The target is a SpoIIAA-like protein from Hymenobacter.

Target sequence: MSIPGSALADAPDPRRNLRLMDEEQPFFLHDEYGLPLLRYTYYPAEQLLHTQWYGNLTADSVIFGAQTTLVLAQQLGYAYLLNDTSQTTGDWSEAMAWLEYEWLPQAQEYGLRACAYVYTQNMDNQLMALDFLTHLEAYLPIKPFPDLEAARAWLLQQR

Starting binder sequence: MSRFRSRDRSVTIKFGKYSITFEAPEPITEEQEREIEAAIERSKSSPLFLAELLRRVREVLSQ

A model of the two together, with the target as the first chain:
């Protein structure tokens, strides 16, 4: 069993990560070596999809994970994407054109309104991601953050 | 002989070189396993296999 246990009744502290309620059971992608790649958790009350990436990312794995988010957008109708890459490395730059010209228009067609991006501490990956995000900002509110709680708070303010 | 493995509260389904693991809030029943296996069979000839799989498995496990 890998599902984290948490209290459903929250204390009045709004910054506790455990205050998310009514989350659907998460599901996971694993790569060709059986290692964790991506965890999807949907929060219906907020229309928020949290995507937690793991490991050394490649263009192929990013495209597969992002294709799955398009399926989820159509099925769940999430409007807010909390895209968390804080635990990752790797060069996925070869996926960027596909993300901008194929993924994004479809995500917006299915209702995506804003995206918060939690970046990794790796400086090269950080600069790569920030440069890429400047291209996407023309299409929707998208903002980079150093930590998950700040990203989530900003994203919920876009409602 | 199936494309998935079932454990007490999870189902893992191979999809190309990747695999997808779904978690359930309660132990997975034999009936749910049969419904998942049938969903995989119905979906495998569809160009929308991933979408059909994600929808059906999540429905079965949320019963």
């Amino acid at each position: 069993m890998s599902i984290p246990g948490s209290a459903l009744a929250d204390a009045p502290d709004p910054r506790r990560n455990l205050r998310l309620m009514d989350e659907e059971q998460p599901f996971f992608l694993h790569d060709e070596y059986g290692l964790p790649l991506l965890r999807y958790t949907y929060y219906p009350a907020e229309q928020l999809l949290h995507t937690q990436w793991y490991g050394n990312l490649t263009a192929d794995s990013v495209i597969f994970g992002a294709q799955t988010t398009l399926v989820l957008a159509q099925q769940l109708g999430y409007a807010y994407l909390l895209n968390d890459t804080s635990q990752t490395t790797g060069d996925w730059s070869e996926a960027m054109a596909w993300l901008e010209y194929e993924w994004l228009p479809q995500a917006q067609e299915y209702g995506l309104r804003a995206c918060a991006y939690v970046y990794t501490q790796n400086m090269d990956n950080q600069l790569m991601a920030l440069d890429f995000l400047t291209h996407l900002e023309a299409y929707l509110p998208i903002k980079p953050f150093p930590d998950l709680e700040a990203a989530r708070a900003w994203l919920l303010q876009q409602r | 002989m199936s494309r998935f493995r079932s454990r007490d509260r999870s189902v893992t389904i191979k999809f190309g070189k990747y695999s997808i693991t779904f978690e359930a809030p309660e132990p997975i029943t034999e009936e749910q396993e049969r419904e998942i296996e049938a969903a995989i069979e119905r979906s495998k000839s569809s160009p929308l296999f991933l979408a059909e799989l994600l929808r059906r498995v999540r429905e079965v496990l949320s019963q």

All structures and binding effects described here are computed predictions, and none has been measured.

## Round 1: K17Y and A24I

The binder's loop residue K17 lies against the target's E32, shares a backbone hydrogen bond with it and forms a salt bridge with the target's D60. The binder's A24, also in a loop, grazes the target's Q25. Do K17Y and A24I make the association less stable than with the starting design, our incumbent?

Yes, it is predicted to be far less stable, and the variant cannot be placed reliably. Losing a positive charge beside two acidic residues may matter, though either change could be responsible.

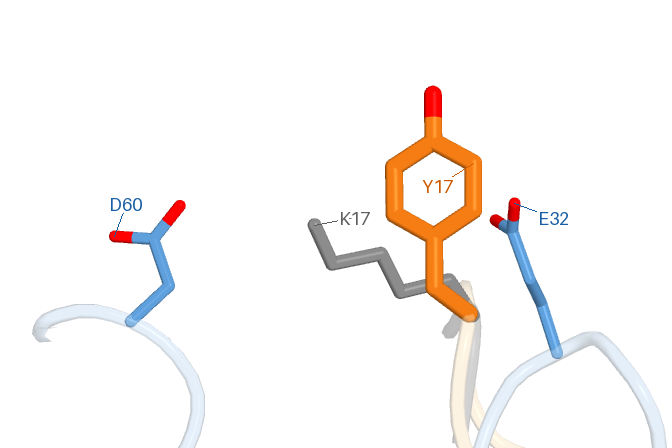
K17Y is shown near the target's E32 and D60, with the old side chain gray, the new one orange and target residues blue. Here and below, any dashes link polar atoms that lie close in one sampled model; some don't hold up in repeat predictions, and the text doesn't count them.

## Round 2: A24R and R58A

A24 skims the target's Q25, while R58, in the binder's second helix, makes a salt bridge with the target's E24. Briefly, what do A24R and R58A do to binding?

They are predicted to impair it. R24 still only brushes Q25, and A58 touches the target's L20. The salt bridge is gone, as are the binder's L50 contact with target V71 and its A51 hydrogen bond to target Q75. R58 may help position the helix.

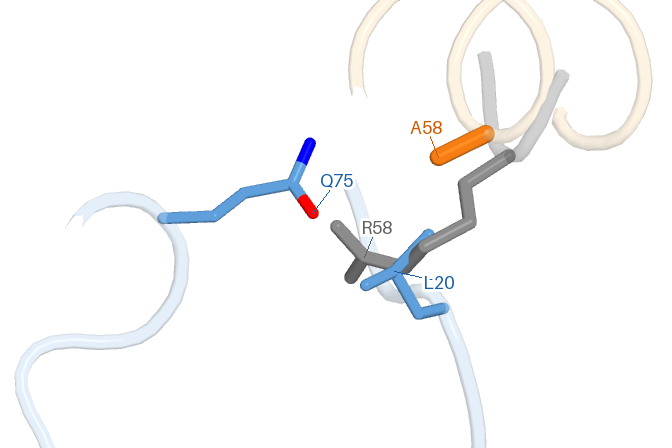
R58A is shown with the target's L20 and Q75, the old binder overlaid on the new pose.

## Round 3: F22M and P25T

F22, in the binder's third strand, rests on the target's F27, and P25 in the following loop meets the target's Q25. What affinity change is expected from F22M with P25T?

A decrease is expected. M22 still reaches F27, but T25 has no lasting contact, the binder shifts, and its A51 loses the target's V71 and Q75. Replacing two rigid residues may leave the strand less well supported.

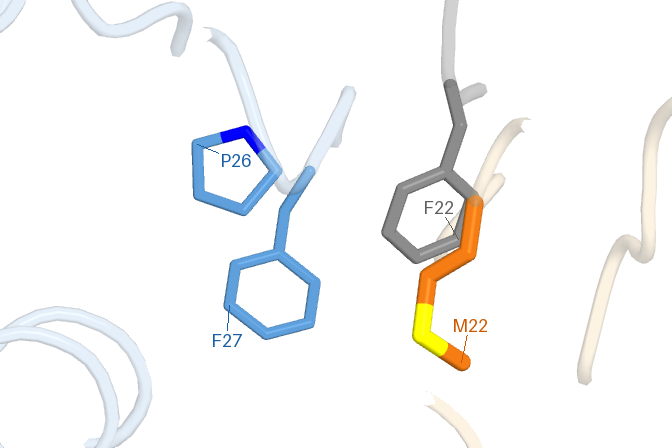
F22M is shown beside the target's P26 and F27.

## Round 4: K17Q, Y18S and R58M

K17 and R58 form salt bridges with the target's D60 and E24. Y18, on the third strand, nestles among the target's D31, L37, S61 and F64, hydrogen bonding to D60 and the S61 backbone. Would K17Q, Y18S and R58M tighten or loosen the grip?

They would loosen it greatly, by prediction, leaving no dependable pose. Removing both charges and a well-connected ring probably costs too much at once.

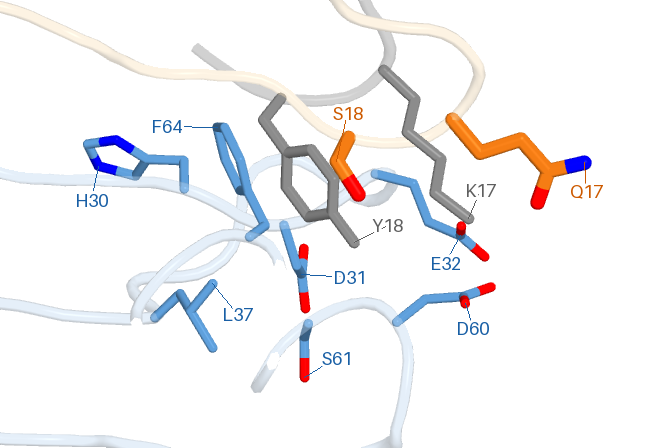
Y18S and K17Q are shown among target residues including D31, E32, D60 and F64.

## Round 5: E23Q and L54E

E23, on the third strand, leans on the target's F28. L54, in the second helix, sits against the target's F27 and V71. Do E23Q and L54E help or hurt?

They hurt predicted binding badly, and the docking becomes uncertain. L54E is the likelier cause, since burying a charge against hydrophobic side chains is costly.

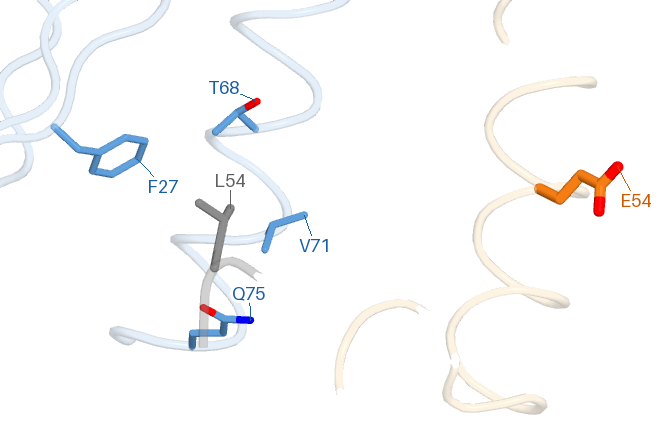
L54E is shown near the target's F27 and V71, the variant overlaid on the earlier design's pose.

## Round 6: R9K, I20V and E23W

The binder's loop residue R9 has no lasting target contact. On the third strand, I20 touches the target's F27 and L29, and E23 its F28. Are R9K, I20V and E23W a gain or a loss for binding?

Seemingly a loss, as modelled. K9 stays free, V20 adds the target's F64 and W23 adds its Q25. However, the binder's L50 leaves target V71 and A51 loses its bond to target Q75, so the new strand contacts may come at the helix's expense.

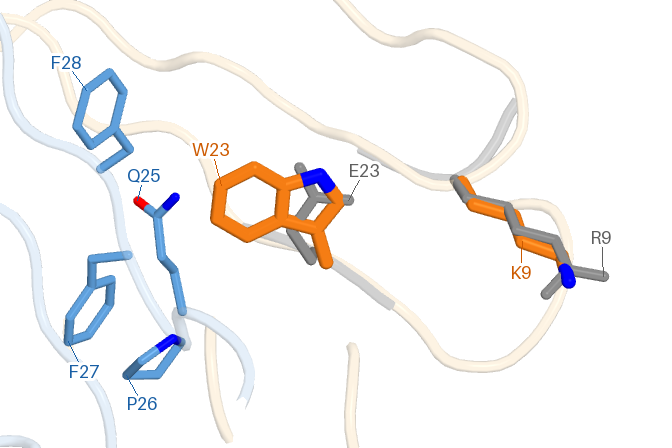
E23W and R9K are shown with target residues Q25 to F28, the old binder overlaid on the new pose.

## Round 7: E23L and S43A

E23 lies on the target's F28, while S43, in the binder's first helix, makes no steady contact. Do E23L and S43A make the association less stable?

No, it is predicted to become more stable, and this variant becomes the incumbent. L23 touches both P26 and F28 of the target, plausibly suiting those nonpolar rings better than glutamate does. A43 stays off the interface but could favor the helix, so neither change can claim sole credit.

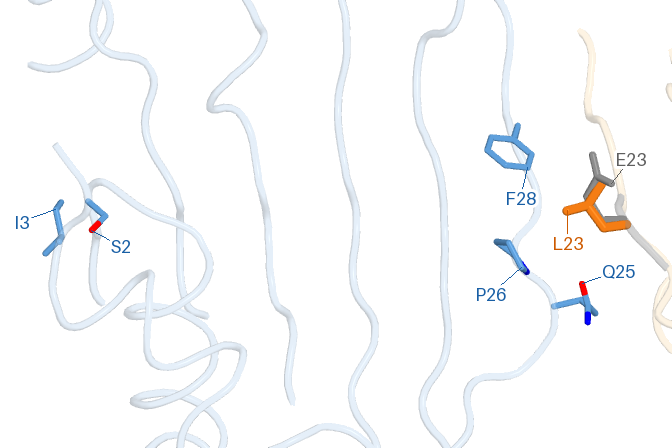
E23L is shown near the target's Q25, P26 and F28.

## Round 8: K17N, S19T and L23Y

K17 engages the target's E32 and D60, strand residue S19 pairs backbones with the target's H30, and L23 covers the target's P26 and F28. In short, how do K17N, S19T and L23Y affect binding?

The prediction is that they impair it. The backbone bonds survive, but N17 loses the salt bridge and side-chain packing, and Y23 keeps only F28. Strand pairing alone apparently cannot make up for lost side-chain contacts.

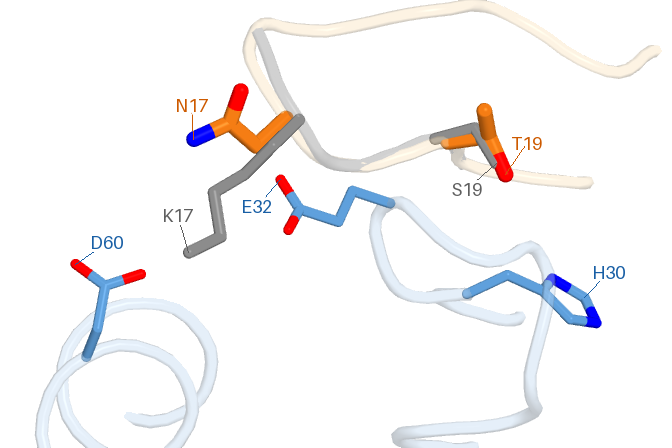
K17N and S19T are shown with the target's H30, E32 and D60.

## Round 9: L23E and P47G

L23 contacts the target's P26 and F28, whereas P47, in the loop before the binder's second helix, has no regular partner. What should happen to affinity with L23E and P47G?

No change to speak of is predicted, and the incumbent stays. E23 keeps F28 but loses P26, and G47 makes no contact. Either both changes matter little or they offset each other.

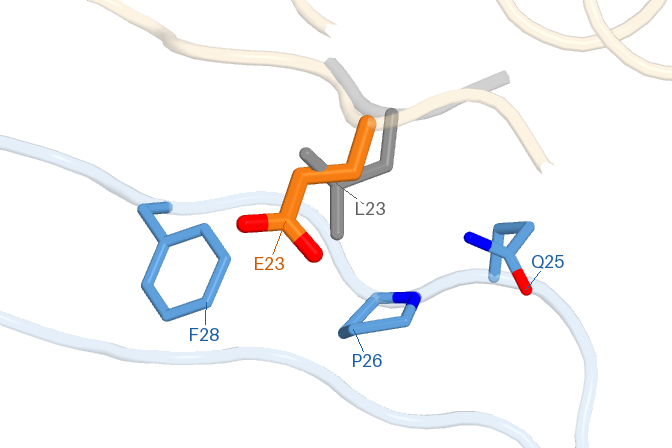
L23E is shown beside the target's Q25, P26 and F28.

## Round 10: S19T, L23E and L50I

S19 pairs with the target's H30, L23 meets its P26 and F28, and L50, in the second helix, rests on its T68 and V71. Would S19T, L23E and L50I tighten or loosen the hold?

The modelled hold loosens sharply. T19 keeps its backbone bond, E23 touches only F28, and I50 trades both its partners for the target's F64. The other two changes have appeared in milder outcomes, which casts suspicion on isoleucine's branched shape at position 50.

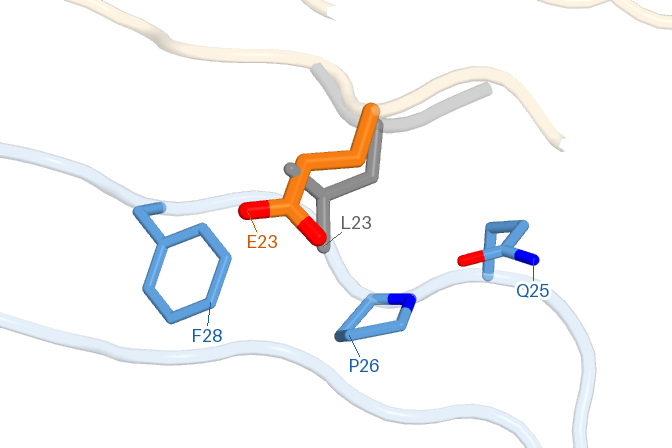
L23E is shown with the target's Q25, P26 and F28.

## Round 11: F15W, L54P and R58S

F15, on the binder's second strand, touches the target's F64. L54 meets the target's F27 and V71, and in this incumbent R58 hydrogen bonds to the target's Q75. Do F15W, L54P and R58S help or hurt?

They are expected to hurt binding severely, and no trustworthy pose emerges. Proline probably disrupts the helix while removing leucine's packing, though the other changes may contribute.

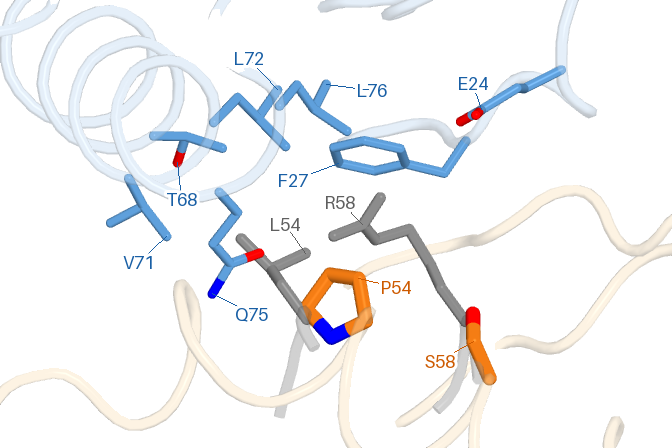
L54P and R58S are shown near the target's E24, F27, V71 and Q75, the variant overlaid on the earlier design's pose.

## Round 12: E35Q and P47G

Neither E35, in the binder's first helix, nor loop residue P47 steadily touches the target. Do E35Q and P47G amount to a gain or a loss?

They appear to be a gain in predicted binding, and both pass into the new incumbent. Neither new residue engages the target, so contacts do not explain the result. It does fit the idea that P47G offset a cost of L23E in round 9.

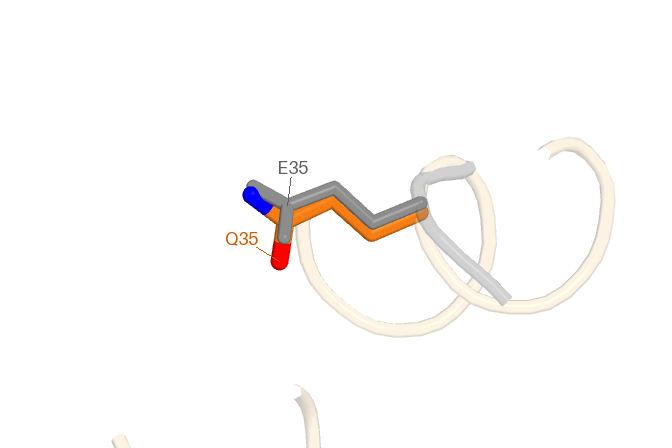
E35Q is shown with no target residue near enough to draw.

## Round 13: L50F, A51V and L54K

These three positions in the binder's second helix all touch the target's V71. L50 also meets target T68, L54 meets target F27, and the A51 backbone bonds to target Q75. Do L50F, A51V and L54K destabilize the association?

Yes, the prediction is far lower stability, with no reliable placement. Added bulk may crowd V71, and lysine, like glutamate earlier, puts a charge on a hydrophobic patch.

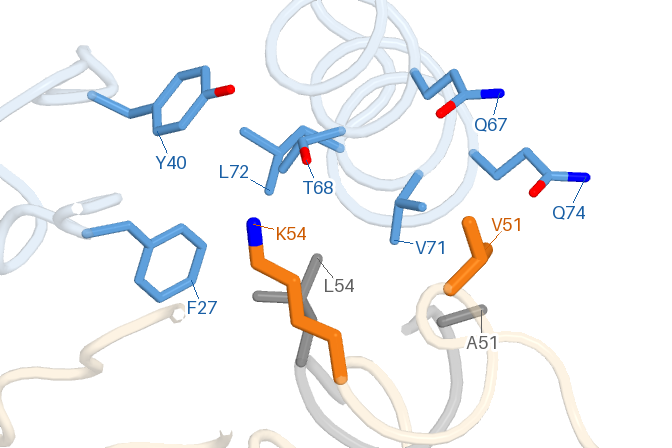
L54K and A51V are shown among target residues including F27, T68 and V71.

## Round 14: F15E and F22L

F15 rests against the target's F64, and F22 now only grazes the target's F27. Briefly, what do F15E and F22L mean for binding?

They impair it in the prediction. Both new residues contact the same partners, but the binder's L23 loses target P26 and its L50 loses target T68 and V71. Glutamate is probably a poor neighbor for F64, and F22 may matter for the binder's own packing.

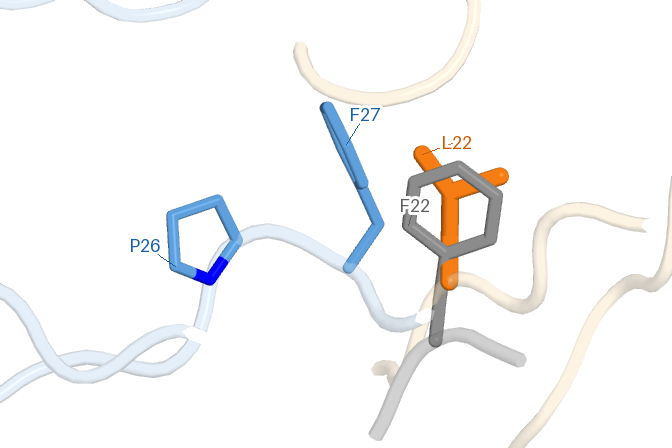
F22L is shown beside the target's P26 and F27.

## Round 15: S19Y and T21W

S19 and T21, on the third strand, form backbone hydrogen bonds with the target's H30 and F28, respectively. What is the expected affinity change with S19Y and T21W?

Affinity is expected to fall. Both bonds remain, Y19 reaches the target's E32, and W21 covers F28 and H30. Yet the binder's L23 loses target P26 and F28, and A51 loses target V71. The large rings may displace more useful contacts.

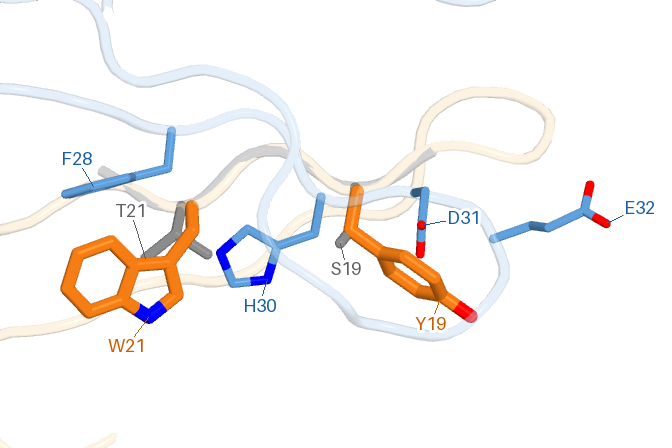
S19Y and T21W are shown with the target's F28, H30, D31 and E32.

## Round 16: R5V, F15V and A24G

R5, on the binder's first strand, has no steady partner. F15 touches the target's F64, and A24 brushes the target's Q25. Would R5V, F15V and A24G tighten or loosen the grip?

They are predicted to tighten it, and all three join the incumbent. The changed positions keep much the same contacts, while the binder's Y18 gains a hydrogen bond to the target's S61 backbone and T21 gains one to the target's H30. Smaller side chains may let the strand settle better, but no single change is isolated.

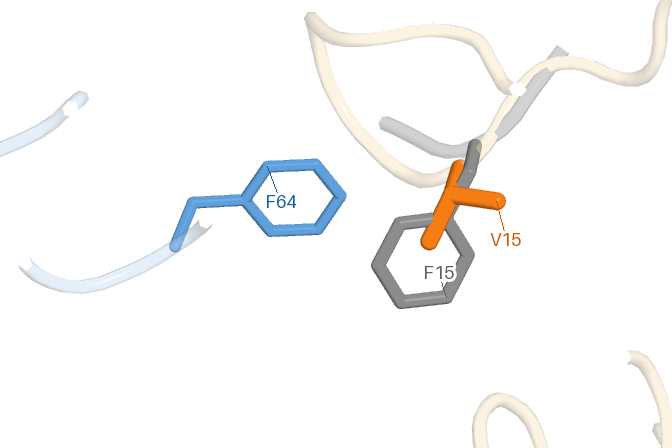
F15V is shown next to the target's F64.

## Round 17: Y18E, S19Y and L50F

Y18 fits among the target's D31, L37, S61 and F64, bonding to D60 and S61. S19 pairs with the target's H30, and L50 meets its T68 and V71. Do Y18E, S19Y and L50F help or hurt?

They hurt, as computed. Y19 adds the target's E32 and F50 adds its F64, but E18 loses L37 and both hydrogen bonds. The binder's K17 also loses its salt bridge to D60. Another negative charge probably suits this acidic region poorly.

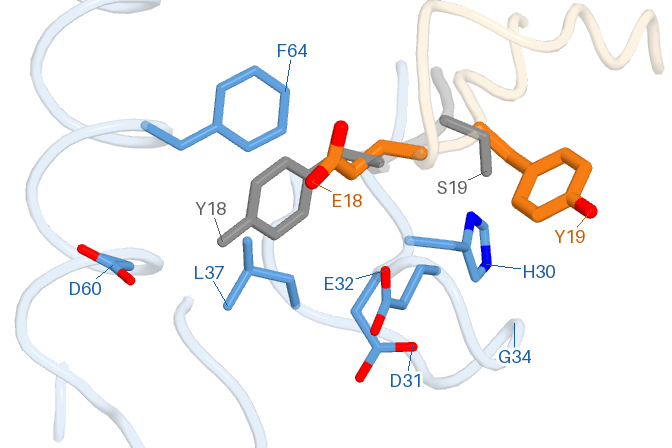
Y18E and S19Y are shown among target residues including H30, D31, E32, D60 and F64.

## Round 18: Y18F and F22A

Y18 hydrogen bonds to the target's D60 and S61 while its ring meets target D31, L37 and F64. F22 lightly touches the target's F27. Are Y18F and F22A a gain or a loss?

Seemingly a loss in predicted binding. F18 stays in the site but gives up L37 and both hydrogen bonds. A22 contacts F27, and the binder's R58 loses its salt bridge to target E24. The tyrosine hydroxyl probably matters, although every variant replacing F22 also fares worse.

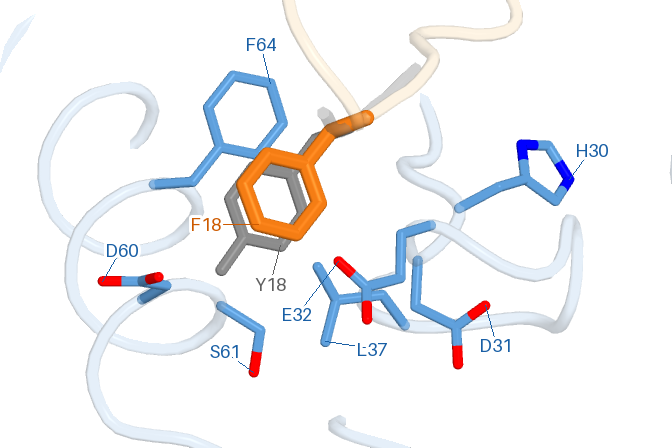
Y18F is shown among the target's D31, L37, D60, S61 and F64, the old binder overlaid on the new pose.

## What this target wants

The best design is the incumbent from round 16, carrying R5V, F15V, E23L, A24G, E35Q, S43A and P47G. Its modelled interface is confident, and it is predicted to bind far better than the starting design.

Final binder sequence: MSRFVSRDRSVTIKVGKYSITFLGPEPITEEQERQIEAAIERAKSSGLFLAELLRRVREVLSQ

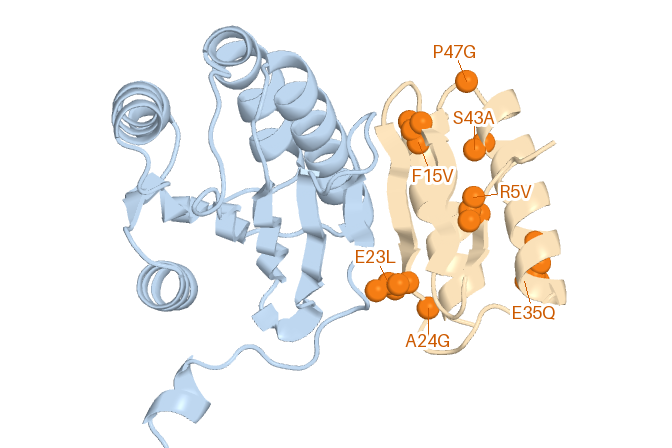
The final complex is shown with the target pale blue, the binder pale orange and side chains that differ from the start as orange spheres.

The predictions favor a binder whose residues 17, 19 and 21 pair backbones with the target's E32, H30 and F28. Along that stretch they favor lysine at 17 for the target's D60, tyrosine at 18 for both its ring and its hydroxyl, and small polar residues at 19 and 21. Moderate hydrophobic side chains suit the rest: V15 against target F64, I20 against target F27 and L29, and L23 against target F28. F22 seems worth keeping despite its light contact.

On the binder's second helix, the predictions favor L50, A51 and L54 around the target's V71, with R58 within reach of the target's E24. They disfavor charge or proline at 54, acidic residues at 15 and 18, and large rings added along the paired strand, even when these make new contacts. Because the changes come in groups, each of these preferences remains an inference.